# Fitting a nanobody to the helix and strand of a RelE/ParE toxin

A phenylalanine sits just past the end of a helix in the target, a type II toxin-antitoxin system RelE/ParE family toxin from Parabacteroides. That helix, the phenylalanine's loop and a neighboring strand make up the site. Everything said here about structures and binding comes from computed predictions, with nothing measured.

Target sequence: MAVNVFNAMVDAADRLALFPQMGEVVDLLSGRMKCYRSLIEGNYKIIYYEENNIVNIALIWDCRQNPLRLLDKLK

Starting nanobody, 125 residues: EVQLVESGGGLVQPGGSLRLSCAASGVTFSTSQMGWFRQAPGKGREFVATHTRSYYPDRTNYADSVKGRFTISRDNAGNSVYLQMNSLRAEDTAVYYCLFGKRSLRRRGEYYRYWGQGTQVTVSS

Predicted starting complex, target first:
Amino acid sequence: MAVNVFNAMVDAADRLALFPQMGEVVDLLSGRMKCYRSLIEGNYKIIYYEENNIVNIALIWDCRQNPLRLLDKLK
Amino acid sequence: EVQLVESGGGLVQPGGSLRLSCAASGVTFSTSQMGWFRQAPGKGREFVATHTRSYYPDRTNYADSVKGRFTISRDNAGNSVYLQMNSLRAEDTAVYYCLFGKRSLRRRGEYYRYWGQGTQVTVSS
């Protein structure tokens, strides 16, 4: 993986953590205990949720993978 | 306890300038992520600018609506972050809030966020 991709993921995570409303609610996960949101950065989807004053980066998902495995990785 | 106090708001004519300040206490400022958002009456919160310090010393990002007109900066010695706002427009009228964020040292993937009470900016003839 190129260093630029890693740096882009870190920068995106830091920005969305400051302003979590920038990502979209993930409707596929709407029945879960957490309200998941996602933000696409390159070939990756950052899956996260906010509780109180805390933003939790739950998963960084490579969009080129089988999407059914995404459901298995989240609570 | 983290405390953030915004100041520098006021009434200004279109085309004018203001400099907002945010004084932070209860934080390790040099390792923290800082930013600004705003909220106009009856509107949702709108991202304005970020100044992040992850693996690089200075990363800034701006909303498209303010790019080229607003500049975020940080004074680690004074525990302060600033927003220089130039070429102000009526649509910039809002309450401006300072944001502070930090990664958890104990749990990966957790980010803590804080914001202040805001400072009113009004751009009107």

Numbering runs sequentially along each chain, without an antibody scheme. Replacements are always in the binder, and each mutant is made from and compared with the working design, the best so far.

## CDR1 and the two ends of CDR3

The first mutant is Q33S/E110Q, in CDR1 and CDR3. The starting nanobody has no reliable docking position, so neither old residue has known contacts. The pair is expected to enhance affinity and becomes the working design. S33 rests against target L18, while Q110 lies on target I54 and hydrogen bonds to N56. A smaller residue may let the helix approach, and a neutral amide may suit the strand, but the two effects cannot be separated.

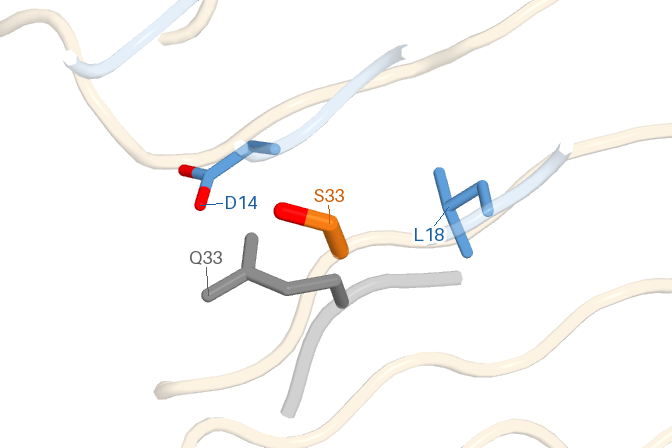
Q33S beside target D14 and L18, with the old side chain gray, the new one orange and target residues blue. Here and below, any dashes link polar atoms that lie close in one sampled model; the text goes by what most predictions agree on, which may be fewer bonds.

S33L/Y55I/R113E alters that L18 contact, a CDR2 tyrosine on target N7, and a well-connected CDR3 arginine. R113 forms a salt bridge with target E50, hydrogen bonds to the backbone of A17, L18 and N53, and touches A17, P20 and V55. Affinity is expected to fall sharply, and no dependable complex emerges. Placing glutamate near target E50 is a plausible cause, though the other replacements may contribute.

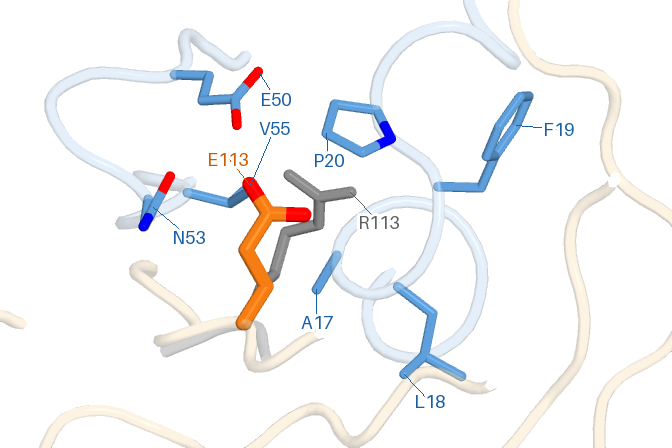
R113E overlaid on the earlier pose, near target A17, L18, P20, E50 and N53.

G101I adds a side chain in CDR3 where glycine only grazes target L18. This single replacement is expected to enhance affinity greatly and joins the working design. I101 packs against target A17 and L18, probably burying a hydrophobic patch that glycine leaves uncovered. Nearby contacts shift too: binder T50 takes over from R45 on target F19, and S54 takes over from T52 in bonding to target D11.

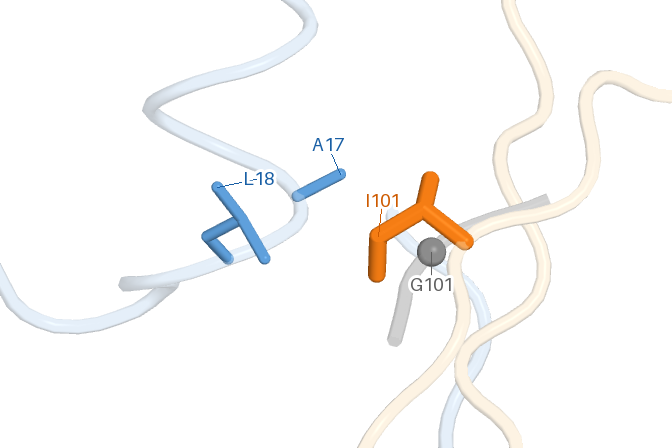
G101I beside target A17 and L18.

Y55T/I101G/Q110E shortens the tyrosine lying on target N7 and V10, removes the new isoleucine, and restores an acid against target I54 and N56. A large reduction in affinity is expected. The binder no longer docks convincingly, which fits the undoing of two replacements from earlier gains.

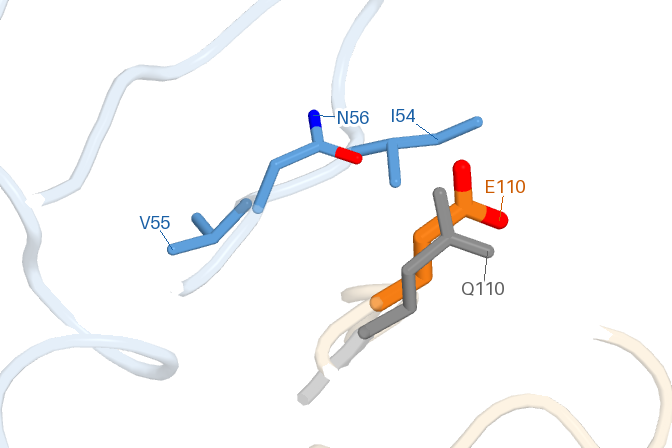
Q110E near target I54, V55 and N56.

In S33T/R53F/L99F, binder S33 and CDR3's L99 both start on target L18, while CDR2's R53 brushes target D11 and D14. This combination is also expected to reduce affinity greatly. T33 bonds to target D14, F99 stays on L18, and F53 finds no stable partner. Binder F37 and T50 lose target F19, and T50 loses L18, while Y56 and R59 reach target V3 and N7. Extra bulk near L18 may push the binder off this hydrophobic patch.

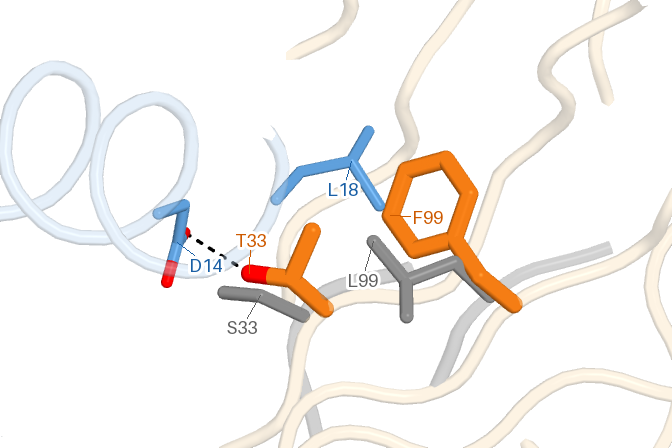
S33T and L99F near target D14 and L18, with the old binder overlaid on the new pose.

## CDR3 between helix and strand

R53L/R103K/Y111G changes the lightly engaged R53 and two CDR3 residues. R103 forms a salt bridge with target D14. Y111 covers target A13, A17 and I57, and its backbone pairs with V55. The mutant is expected to lose much of its affinity, and its placement becomes uncertain. Lysine keeps the positive charge, so the missing ring between helix and strand is the likelier culprit.

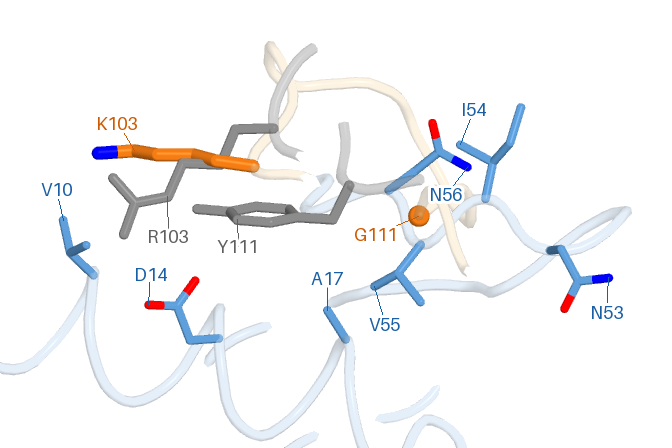
Y111G and R103K overlaid on the earlier pose, near target V10, D14, A17 and V55.

R103F/G109A/Y111G removes the same salt bridge and ring, and adds a methyl to G109, whose backbone bonds to target I57. The expected result is reduced affinity. Both backbone bonds to the strand survive, F103 touches target A13, and A109 packs on I57. These contacts may partly compensate for the tyrosine, but strand pairing does not appear to replace its side chain.

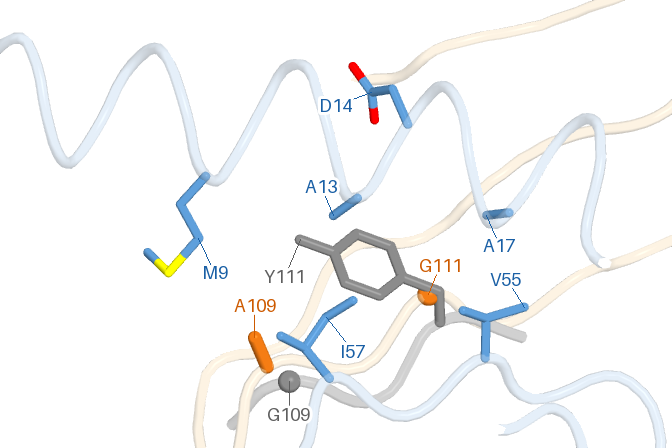
Y111G and G109A near target A13, A17, V55 and I57.

## CDR2 along the helix, with neighboring CDR3 contacts

Y55W enlarges the ring that lies on target N7 and V10. Affinity is expected to stay about the same. Tryptophan keeps both contacts and adds target F6, so more coverage here seems to bring little.

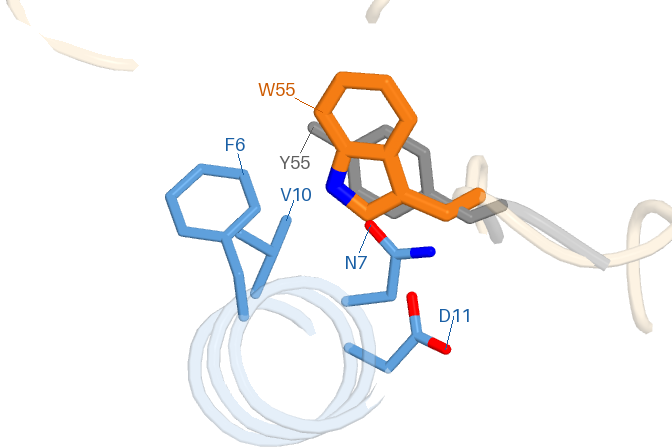
Y55W beside target F6, N7, V10 and D11.

S54F/R103N replaces two polar partners of the helix: S54 hydrogen bonds to target D11, and R103 pairs with target D14. No appreciable change in affinity is expected. F54 only skims D11 and N103 has no lasting contact. Neither bond seems essential, perhaps because water can satisfy these acids instead.

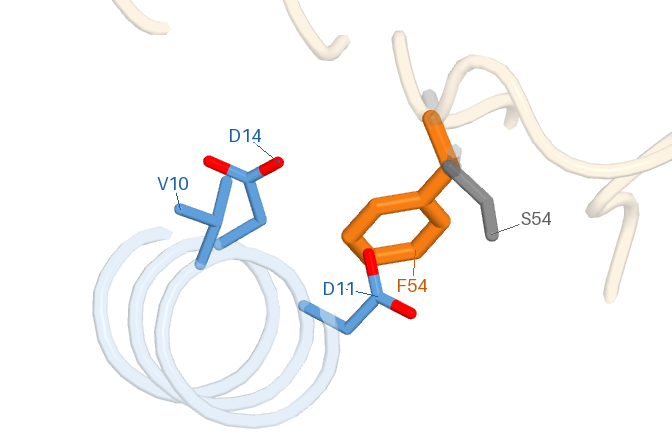
S54F near target V10, D11 and D14.

R103V/G109I/Q110K changes the partner of target D14, the glycine paired with target I57, and the glutamine on target I54 and N56. The trio is expected to reduce affinity severely and yields no trustworthy complex. Since the salt bridge appears dispensable, suspicion falls on a branched residue at 109 or a charge at 110 disturbing the strand pairing.

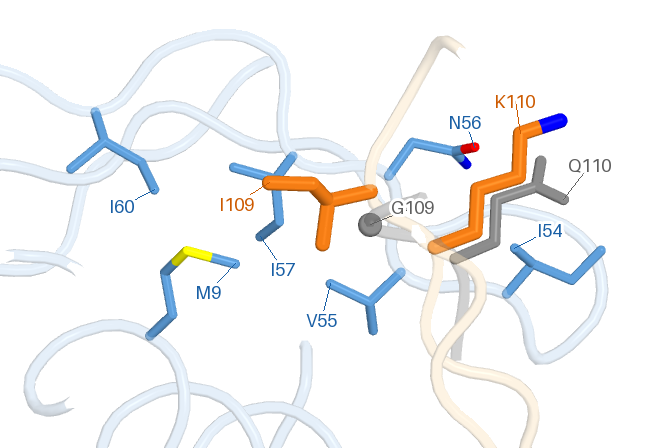
G109I and Q110K near target I54, V55, N56 and I57.

Y55L exchanges the ring on target N7 and V10 for an aliphatic side chain. Expected affinity holds level. L55 makes no persistent contact, and binder R59 forms a salt bridge with target D11 as S54 lets go. The tyrosine's packing appears optional.

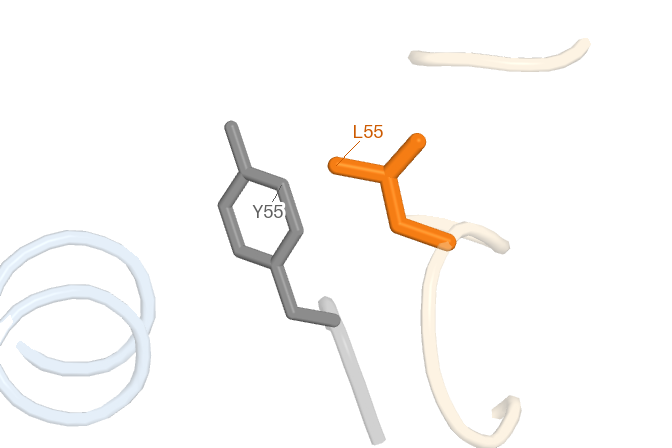
Y55L with the old binder overlaid on the new pose, and no target residue close enough to draw.

Y55H puts a smaller, polar ring at the same spot. This too is expected to leave affinity essentially unchanged. H55 keeps target N7 and V10 and adds a backbone hydrogen bond to D11, without evident benefit.

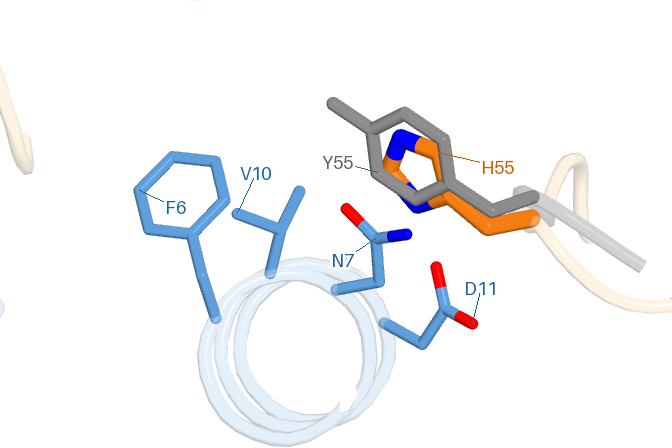
Y55H beside target F6, N7, V10 and D11.

Y55F removes only the hydroxyl from the ring on target N7 and V10. Little difference in affinity is expected. F55 retains just N7, and binder S54 loses its bond to target D11, again suggesting a tolerant edge of the interface.

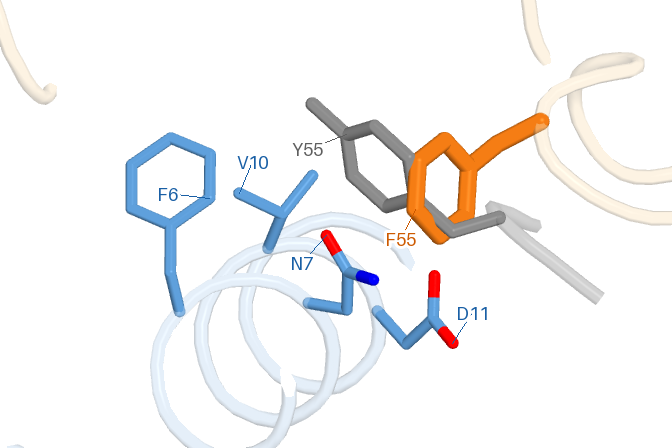
Y55F beside target F6, N7, V10 and D11.

S54H/R103H/Q110T replaces the partners of target D11 and D14 along with the glutamine on target I54 and N56. Affinity is expected to be comparable to the working design's. Neither histidine holds a contact, but T110 preserves the hydrogen bond to N56. A neutral polar residue may be all that position needs.

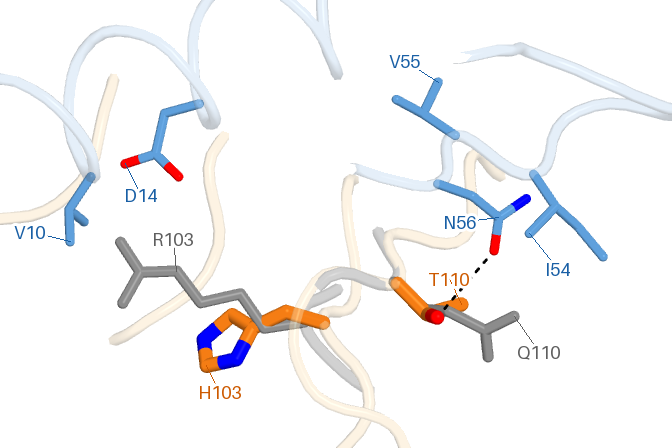
Q110T and R103H near target V10, D14, I54 and N56.

## Around the end of the helix

Y55T/R113Y changes the tyrosine on target N7 and V10 and the arginine that now bonds to target N53 and the A17 backbone while touching P20. A steep drop in affinity is expected, with no well-defined docking. Position 55 accepts several side chains, which points toward the loss of arginine's reach and hydrogen bonds. Threonine at 55 is untested alone, however, and may share the blame.

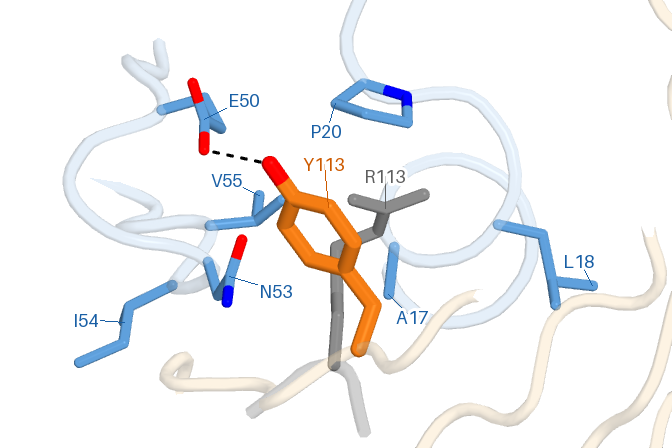
R113Y near target A17, L18, P20, E50 and N53.

S33T/I101G adds a methyl to the serine on target L18 and strips the isoleucine from target A17 and L18. Together they are expected to reduce affinity greatly. No credible complex remains. Losing the hydrophobic cover probably matters, but the earlier design with G101 and S33 does dock, so threonine appears to add a cost of its own.

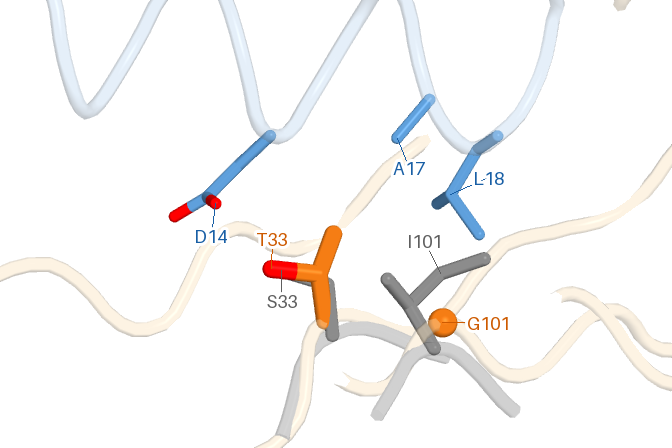
S33T and I101G near target D14, A17 and L18.

T52P replaces a CDR2 threonine that only glances off target D14 and L18. Its expected effect on affinity is negligible. Proline has no regular contact, binder S54 releases target D11 and Y55 leaves target V10, consistent with these contacts mattering little.

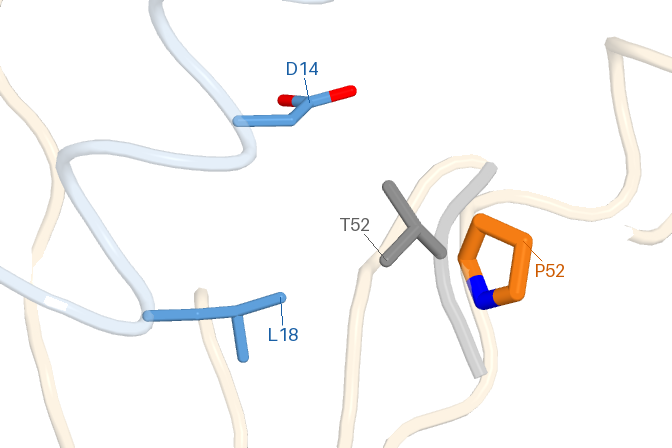
T52P near target D14 and L18.

L99V/I101K/R103S alters the leucine on target L18, the isoleucine on target A17 and L18, and the arginine at target D14. Much lower affinity is expected, and the binder finds no settled position. A charge against the hydrophobic patch is the likely problem, possibly compounded by valine's shorter reach.

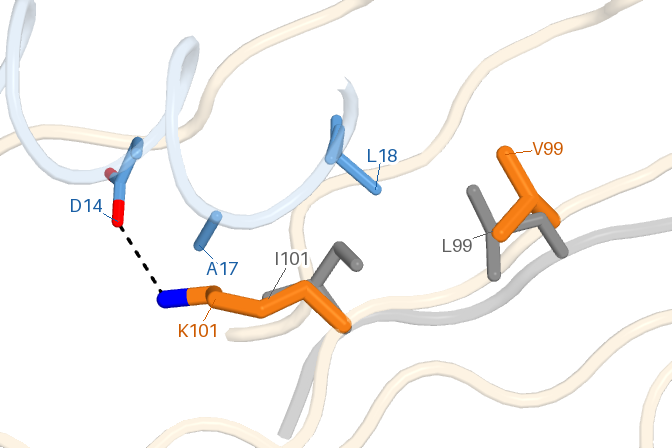
I101K and L99V near target D14, A17 and L18.

## The middle of the helix

T52M/R53H/Y111W changes two CDR2 residues that hardly reach the target, T52 near D14 and L18 and R53 near D11 and D14. It also enlarges the ring on target A13, A17 and I57. The set is expected to enhance affinity and is carried forward. M52 packs on target D11 and R15, while H53 only brushes D14. W111 keeps the tyrosine's contacts, extends over target V10 and D14, and hydrogen bonds to D14. Broader packing by methionine and tryptophan may explain the gain, though neither is tested alone.

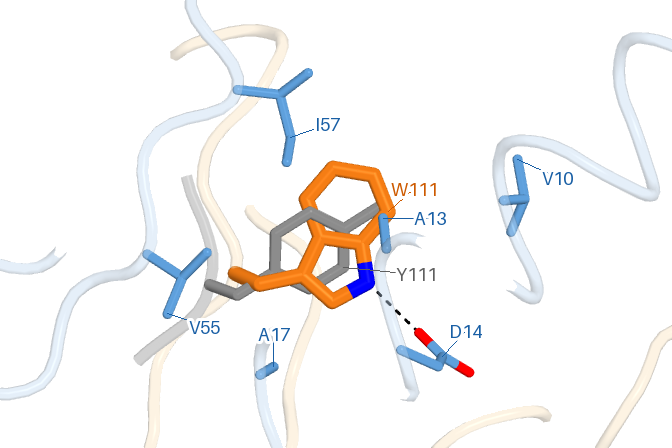
Y111W among target V10, A13, D14, A17, V55 and I57.

## What this target wants from a binder

The best design overall carries Q33S/T52M/R53H/G101I/E110Q/Y111W. Its interface is confidently modelled, and its affinity is expected to be far higher than the starting nanobody's.

Final sequence: EVQLVESGGGLVQPGGSLRLSCAASGVTFSTSSMGWFRQAPGKGREFVATHMHSYYPDRTNYADSVKGRFTISRDNAGNSVYLQMNSLRAEDTAVYYCLFIKRSLRRRGQWYRYWGQGTQVTVSS

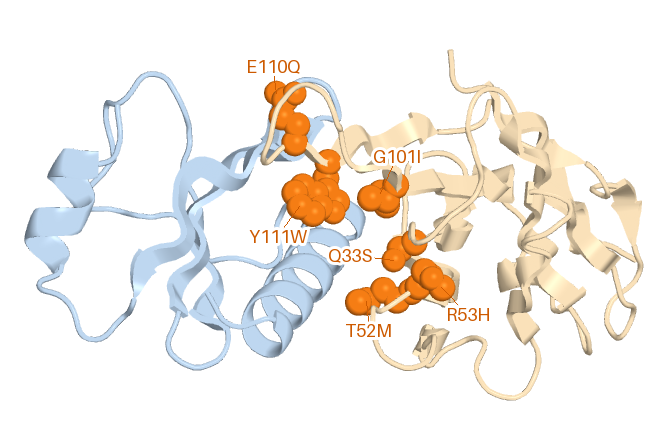
The final complex, with the target pale blue, the binder pale orange and side chains that differ from the start as orange spheres.

The predictions favor hydrophobic cover for target A17, L18 and F19. Binder I101 has the clearest support, with L99 and T50 on L18, and T50 and the framework's F37 and F47 on F19. They also favor a small serine at binder 33, which bonds to target D14 in the final model.

Along the strand, the favored CDR3 pairs its backbone with target I57, V55 and N53. It has a small residue at 109, a neutral hydrogen-bonding one at 110, a large aromatic at 111 spanning helix and strand, and arginine at 113 reaching the helix end. Methionine at 52 may add useful packing, while binder positions 54, 55 and 103 tolerate considerable variety.

The predictions argue against glycine or lysine at 101, extra bulk at 33, charge at 110, a large branched residue at 109, and loss of the ring at 111 or the arginine at 113. Most of these cautions come from combined replacements, so they are less certain than the preference for isoleucine over glycine at 101.